Side-chain substitutions in a minibinder against a Bacteroidota pyrophosphokinase

Target sequence: MVDVFLLLGSNLGDRKLFLDEAIKYVSERVGYIKKVSSVYETQAWGVTTLPDYLNQVLLVQTKLTAHEVLQTVLDIELILGRVREEKWGSRVIDIDILFYGHEVIDEPDLQVPHPQLHNRRFTLEPLVELAPDLVHPALKKTVQHLKTELTDSLIVKKIYF

Starting binder, 66 residues: RRFFVARTPEELRARYVMRQRGESIDAGDYPPTAREALEKYAGDPRLLPENRRVIRELLEEYLAAQ

Folding the sequences together gives this model.
């Protein structure tokens, strides 16, 4: 069994509904969900014309390999994306692999840990909520430490339902 | 500033690959629109040839729909 951190993102339609549906499919197809972060809302870079994302992090215990996790989350995105008919618009749901155990994977189609997670407040806030002492296997710093190094000025706030 | 909604497995993989490499709008990376993202990655040598082909086809489809 391997611990996987997944980042969910939704910026169109009933964003909370899409997050909840993604959690359901992850629990059915990826593995046992050990922890679920709060939902965070982000306004991109102070530019008001960009869509506001809702983000959430899951800690999932899985028997799948990293590549099987990738294929499975893409399948979930496909299922949830089929509710849209418009091809050129905002995304419905994104599911990104942040960590796969302690592995470092650097392949054209799969990079683990996620190559941008340490630069993004919307990723580190929910990660630190769940696992502040988690060590990045390549950077050799905790996610809490990485958050203190952020220069990202996006407004990220916890949302209550 | 919009991104495409992937409708096929190949399009989903292309989107994921761009999203992983994209220092996108979330990290201050340009481009903020579907067109700009497709143009940036259609020629990116870091991507597998099949991903570049899918992205180029999507770009052509996007431009024809304008």
């Amino acid at each position: 069994m391997v611990d996987v951190f997944l980042l969910l993102g939704s910026n169109l339609g009933d964003r909370k509904l899409f997050l909840d549906e993604a959690i359901k499919y992850v629990s059915e197809r990826v593995g046992y969900i050990k922890k679920v972060s709060s939902v965070y809302e982000t306004q991109a870079w102070g530019v008001t014309t960009l869509p506001d994302y809702l983000n959430q992090v899951l800690l999932v215990q899985t028997k799948l390999t990293a590549h099987e996790v990738l294929q499975t989350v893409l399948d979930i995105e496909l299922i949830l994306g089929r509710v849209r008919e418009e091809k050129w618009g905002s995304r419905v749901i994104d599911i990104d692999i942040l960590f796969y155990g302690h592995e470092v994977i650097d392949e054209p189609d799969l990079q683990v840990p996620h190559p941008q997670l340490h630069n993004r407040r919307f990723t580190l806030e929910p990660l630190v909520e769940l696992a502040p002492d988690l060590v990045h296997p390549a950077l050799k710093k905790t996610v809490q430490h990485l958050k203190t190094e952020l220069t990202d000025s996006l407004i990220v706030k916890k949302i209550y339902f | 500033r919009r991104f495409f909604v992937a409708r096929t497995p190949e399009e989903l993989r292309a989107r994921y690959v761009m999203r992983q490499r994209g220092e996108s709008i979330d990290a201050g990376d340009y481009p903020p629109t579907a067109r700009e993202a497709l143009e940036k990655y259609a020629g990116d040598p870091r991507l597998l040839p099949e991903n570049r082909r899918v992205i180029r086809e999507l770009l052509e489809e996007y431009l024809a729909a304008q």

The target is 2-amino-4-hydroxy-6-hydroxymethyldihydropteridine pyrophosphokinase from Bacteroidota. Its site combines a hydrophobic patch (Leu70, Leu74, Leu78), an acidic cluster (Glu77, Asp94, Asp96) and a loop bearing Pro108 and Asp109. The starting binder lays helix 1 across these features, while its N-terminal loop and helices 2 and 3 gather around target Trp88.

Nothing here is measured: all structures and effects on binding are computed predictions. Each step modifies the current lead, which is initially the starting binder.

1. R7Y/N51L, when placed in the current lead, shifts predicted binding unfavorably. Binder Arg7, in the N-terminal loop, rests against target Lys87, whereas Tyr7 only grazes target Leu78. In binder helix 3, leucine cannot replace the hydrogen bond from Asn51 to target Asp109. The binder also moves, and the two substitutions' effects cannot be separated.

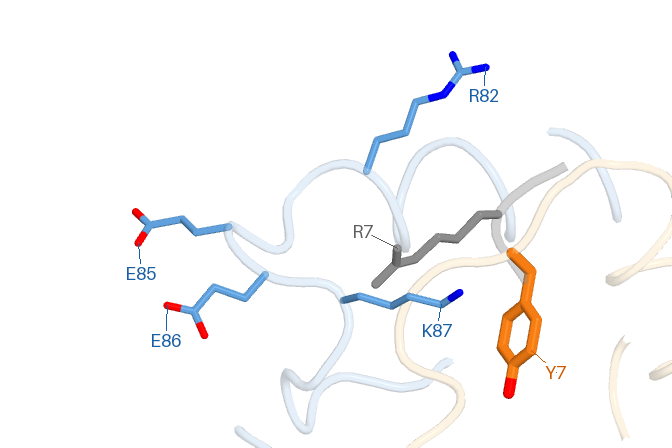
R7Y beside target Arg82, Glu85, Glu86 and Lys87, with the old side chain gray, the new one orange and target residues blue. The close-ups each come from a single predicted structure, whose polar contacts are dashed; the text goes by what most predictions agree on, which may be fewer bonds.

2. With P9W/V17Y, affinity is expected to decrease sharply. In binder helix 1, Pro9 has no stable target partner and Val17 lies against target Asp109. The variant cannot be placed reliably on the target. Either large ring might crowd the helix's approach, but no contacts are available to confirm this.

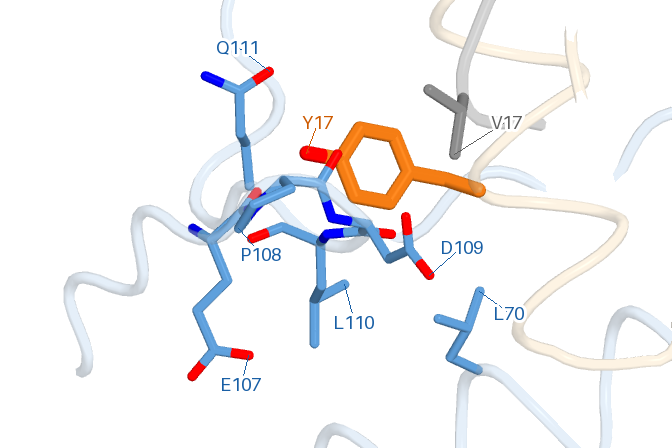
V17Y, overlaid on the earlier design's pose, near target Leu70, Pro108, Asp109 and Gln111.

3. Against the current lead, the R7Q variant roughly ties on predicted affinity and is not kept. Binder residue 7 gives up target Lys87 and merely brushes target Leu78 and Arg82. Elsewhere, binder Asp26 gains a salt bridge to target Arg91, while some packing around target Trp88 disappears. Arginine seems dispensable here in this pose.

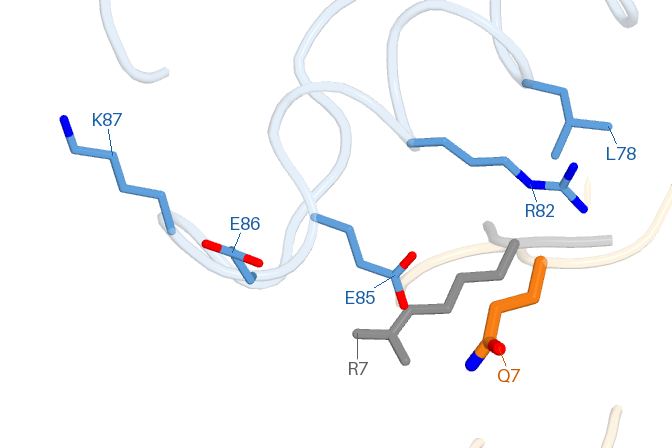
R7Q with target Leu78, Arg82 and Lys87.

4. Swapped into the current lead, A65T does not appreciably alter modelled binding, so alanine stays. Both side chains in binder helix 3 only skim target Trp88, suggesting a peripheral position with room for a small addition.

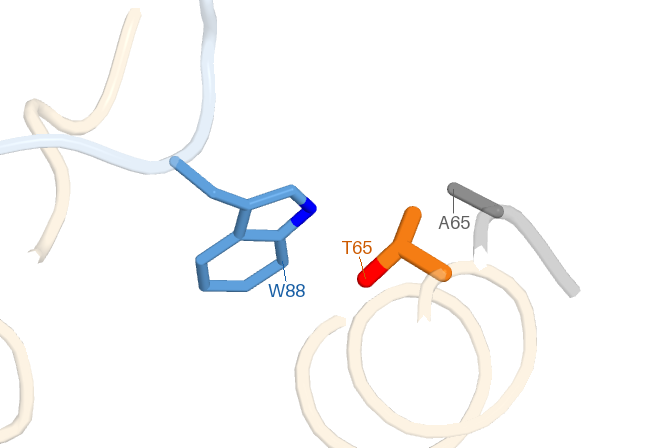
A65T next to target Trp88.

5. R2H is predicted to leave complex formation essentially unaffected and is set aside. Arginine and histidine in the binder's N-terminal loop each make only marginal contact with target Gly89, so there is apparently little to gain or lose.

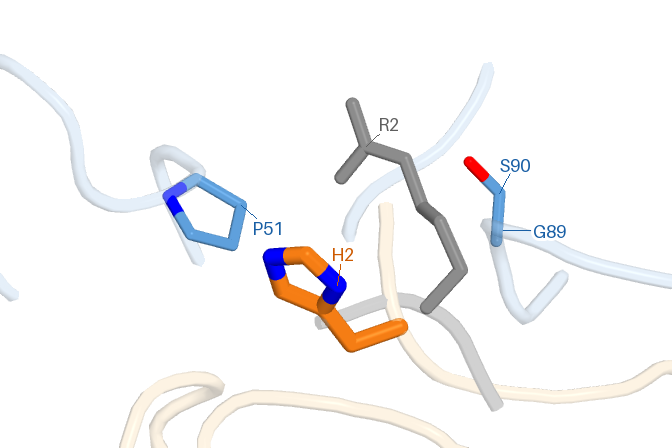
R2H near target Pro51, Gly89 and Ser90.

6. Y62W, when placed in the current lead, leaves computed binding about where it was and is not adopted. Binder Tyr62, in helix 3, sits against target Trp88, while the larger tryptophan finds no lasting partner. The salt bridge from binder Glu61 to target Lys87 also goes, which suggests that these helix 3 contacts contribute little.

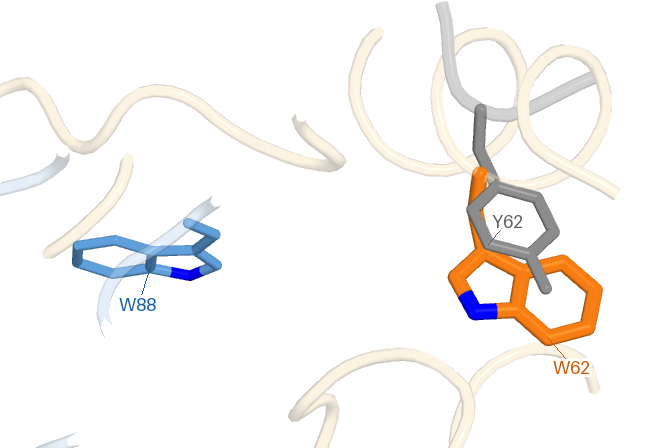
Y62W beside target Trp88.

7. With R19V, affinity is expected to fall steeply. Binder Arg19 reaches from helix 1 to form salt bridges with target Glu77, Asp94 and Asp96, plus a hydrogen bond to the backbone of target Ile95. The variant has no dependable bound arrangement. Short, nonpolar valine presumably leaves the acidic cluster without an important counter-charge.

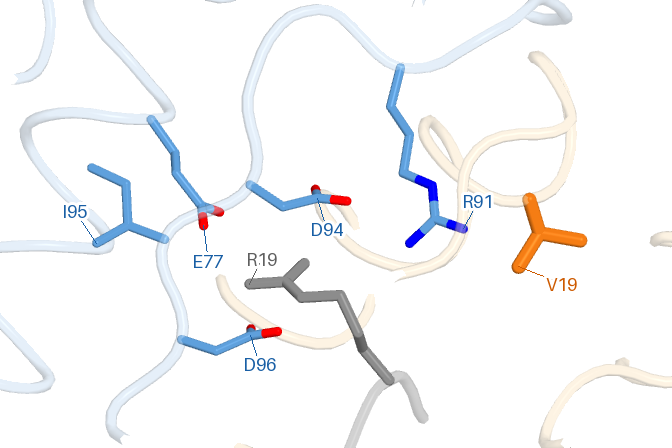
R19V, overlaid on the earlier design's pose, with target Glu77, Asp94, Ile95 and Asp96.

8. Against the current lead, the L38Q variant loses heavily on predicted affinity. Binder Leu38, in helix 2, touches target Trp88, and with glutamine the docking becomes uncertain. Step 3 loses that same contact without penalty, so the contact alone is a poor explanation. A polar amide may instead disturb the binder's own hydrophobic packing.

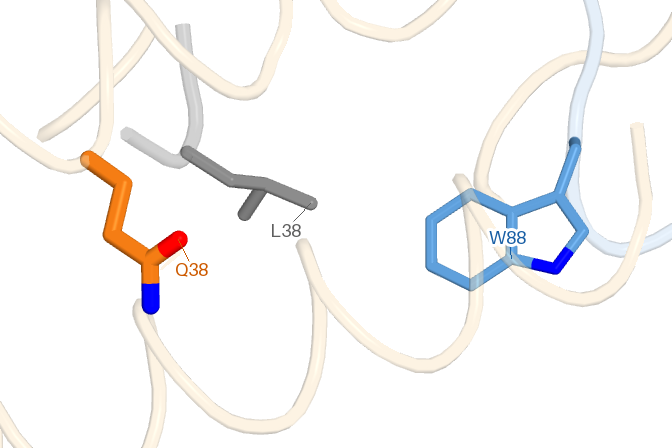
L38Q, overlaid on the earlier design's pose, beside target Trp88.

9. Swapped into the current lead, R19N severely impairs modelled binding. Again no trustworthy pose replaces the one in which binder Arg19 meets the target's acidic cluster. Asparagine can form hydrogen bonds but is short and neutral, so polarity alone appears insufficient.

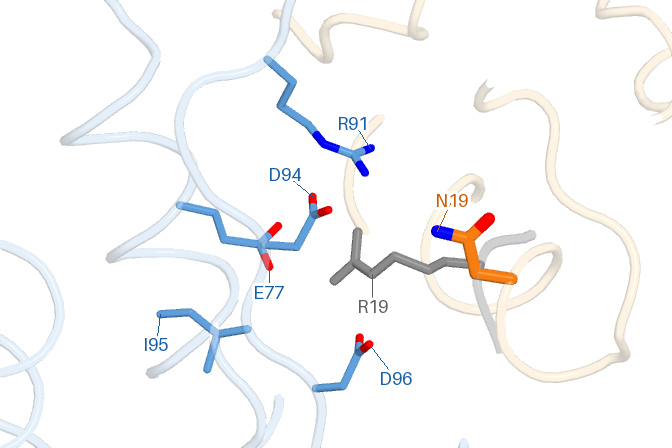
R19N with target Glu77, Arg91, Asp94 and Asp96.

10. L12A is predicted to favor complex formation, and the variant becomes the current lead. In binder helix 1, Leu12 contacts target Leu74, Glu77 and Leu78, and alanine retains both leucines. Binder Pro9 now reaches target Leu78, binder Val5 meets target Gly81, and binder Glu23 gains a backbone hydrogen bond to target Arg120. The smaller side chain plausibly lets the helix settle closer.

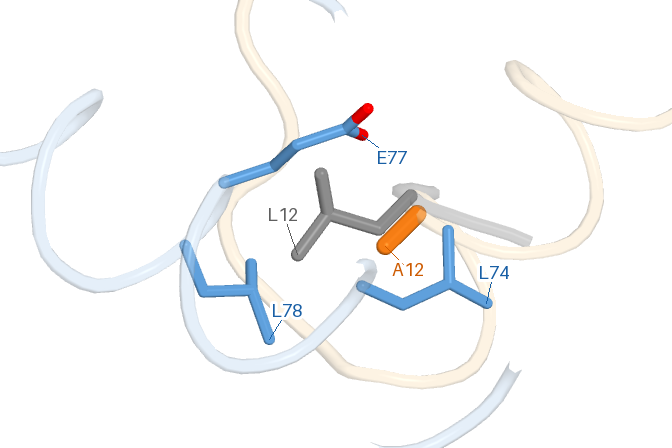
L12A facing target Leu74, Glu77 and Leu78.

11. V5A, when placed in the current lead, leaves predicted binding nearly unchanged, and valine stays. This binder loop residue loses its packing against target Gly81 and Arg84 but keeps its backbone hydrogen bond with target Lys87. That bond needs no particular side chain, which may explain the tolerance.

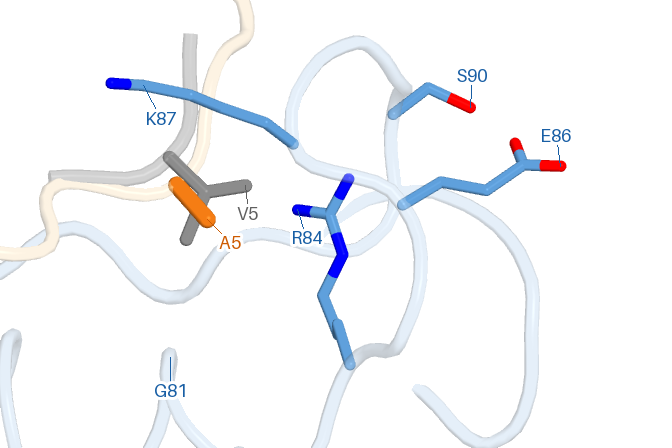
V5A among target Gly81, Arg84 and Lys87.

12. With R21Y, affinity is expected to increase, and the substitution is carried forward. Like the arginine before it, Tyr21 in binder helix 1 hydrogen-bonds to the backbone of target Pro108, but it also lies against target Pro108 and Gln111. Aromatic rings pack well against proline, a likely source of the gain. The binder repositions, with its Tyr16 reaching target Asp96 and its Phe4 leaving target Trp88.

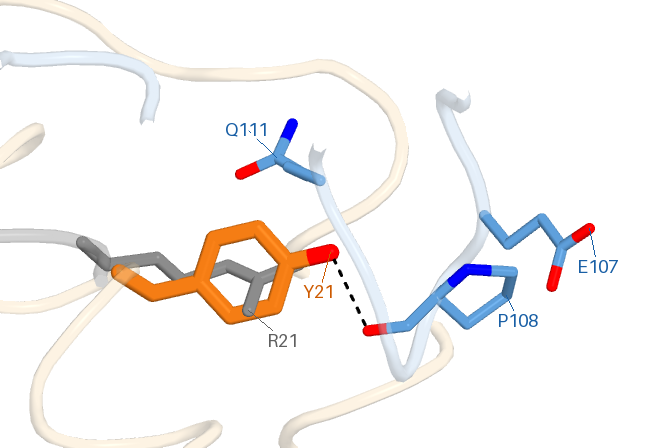
R21Y with target Glu107, Pro108 and Gln111.

13. Against the current lead, the P9L/R19K variant loses on computed affinity. Binder Pro9 touches only target Leu78, and leucine adds target Gln71 and Leu74. Binder Lys19 keeps the salt bridges to target Asp94 and Asp96, but misses target Glu77 and sits near positively charged target Arg91. The pose changes, and binder Tyr21 loses target Pro108. Lysine may suit the cluster less well than arginine's broad guanidinium group, although neither substitution is tested alone.

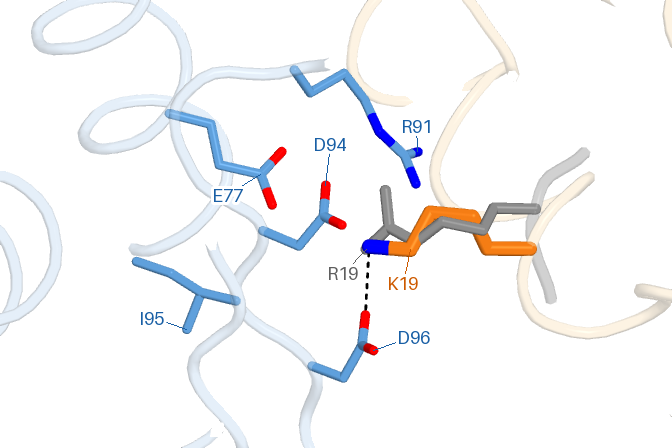
R19K among target Glu77, Arg91, Asp94 and Asp96.

14. Swapped into the current lead, P9Q/M18Y boosts predicted binding, and both substitutions are kept. Binder residue 9 trades packing against target Leu78 for hydrogen bonds to target Asp75 and the backbone of target Gln71. Binder residue 18, also in helix 1, has no persistent target contact before or after. The new bonds are an appealing explanation, but the pair must share the credit. The gain comes despite binder Arg19 losing its salt bridge to target Glu77.

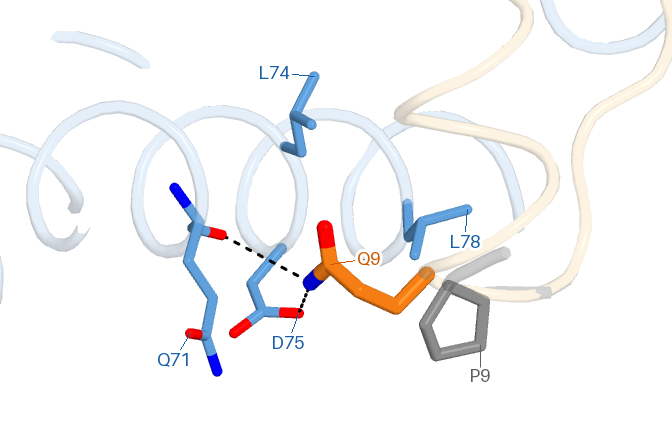
P9Q beside target Gln71, Leu74, Asp75 and Leu78.

15. R7F/E23S is predicted to strongly disfavor complex formation. In the current lead, binder Arg7 forms a salt bridge with target Glu85, and binder Glu23, in helix 1, forms one with target Arg120. Phenylalanine instead leans on target Glu86 and Lys87, while serine scarcely reaches the arginine. The binder shifts, and its Ser24 and Asp29 lose hydrogen bonds to target Gln116. Removing the charge pairs probably matters, though their separate shares are unknown.

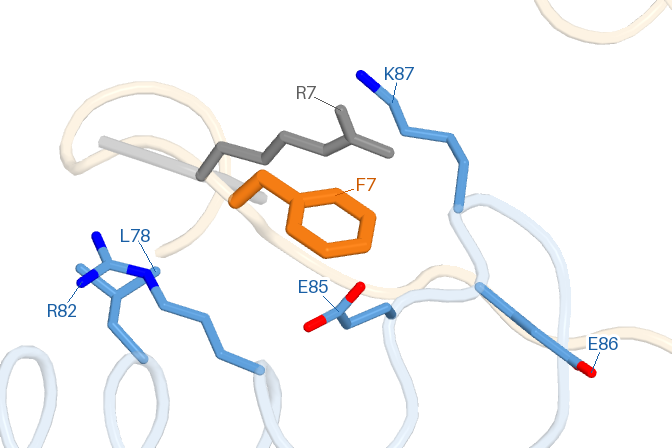
R7F near target Glu85, Glu86 and Lys87.

16. F3S, when placed in the current lead, shifts modelled binding unfavorably. Phe3, in the binder's N-terminal loop, rests against target Arg91, whereas serine only brushes target Gly89. An aromatic face suits an arginine neighbor, and a small hydroxyl side chain probably cannot replace that surface.

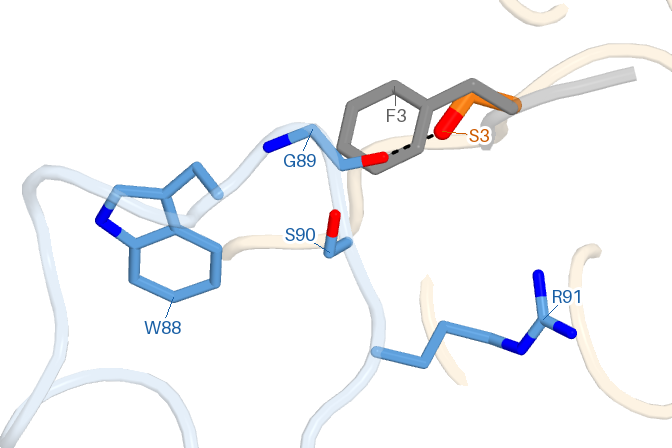
F3S with target Trp88, Gly89, Ser90 and Arg91.

The best design overall comes from step 14. It carries P9Q/L12A/M18Y/R21Y and is predicted to bind far better than the start, with a confidently modelled interface.

Final binder: RRFFVARTQEEARARYVYRQYGESIDAGDYPPTAREALEKYAGDPRLLPENRRVIRELLEEYLAAQ

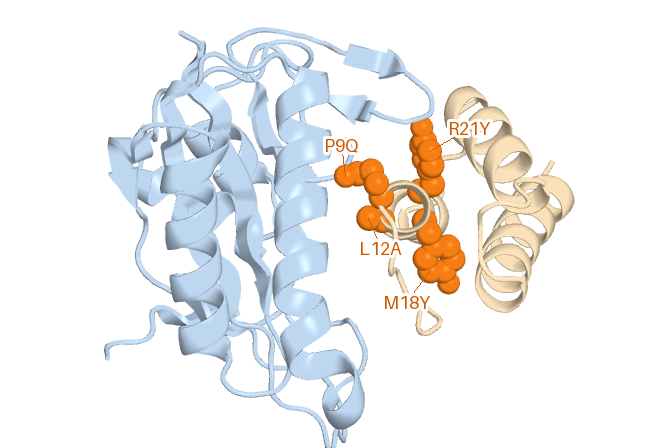
The whole final complex, with the target pale blue, the binder pale orange and side chains that differ from the start shown as orange spheres.

For this target, the predictions favor an interface carried by binder helix 1. Arginines at binder positions 15 and 19 face the target's acidic cluster, and a small residue at 12 lies against its leucine patch, alongside binder Tyr16. Tyrosine at binder position 21 covers target Pro108, and glutamine at 9, tested only together with tyrosine at 18, hydrogen-bonds to target Gln71 and Asp75. Around these, the predictions favor an aromatic ring at binder position 3 and keeping binder Arg7 and Glu23 opposite complementary charges.

They disfavor short, neutral side chains at binder position 19, glutamine in place of binder Leu38, and bulky aromatics at binder positions 9 and 17 together. The substitutions tried at binder positions 2, 5, 62 and 65 make little predicted difference.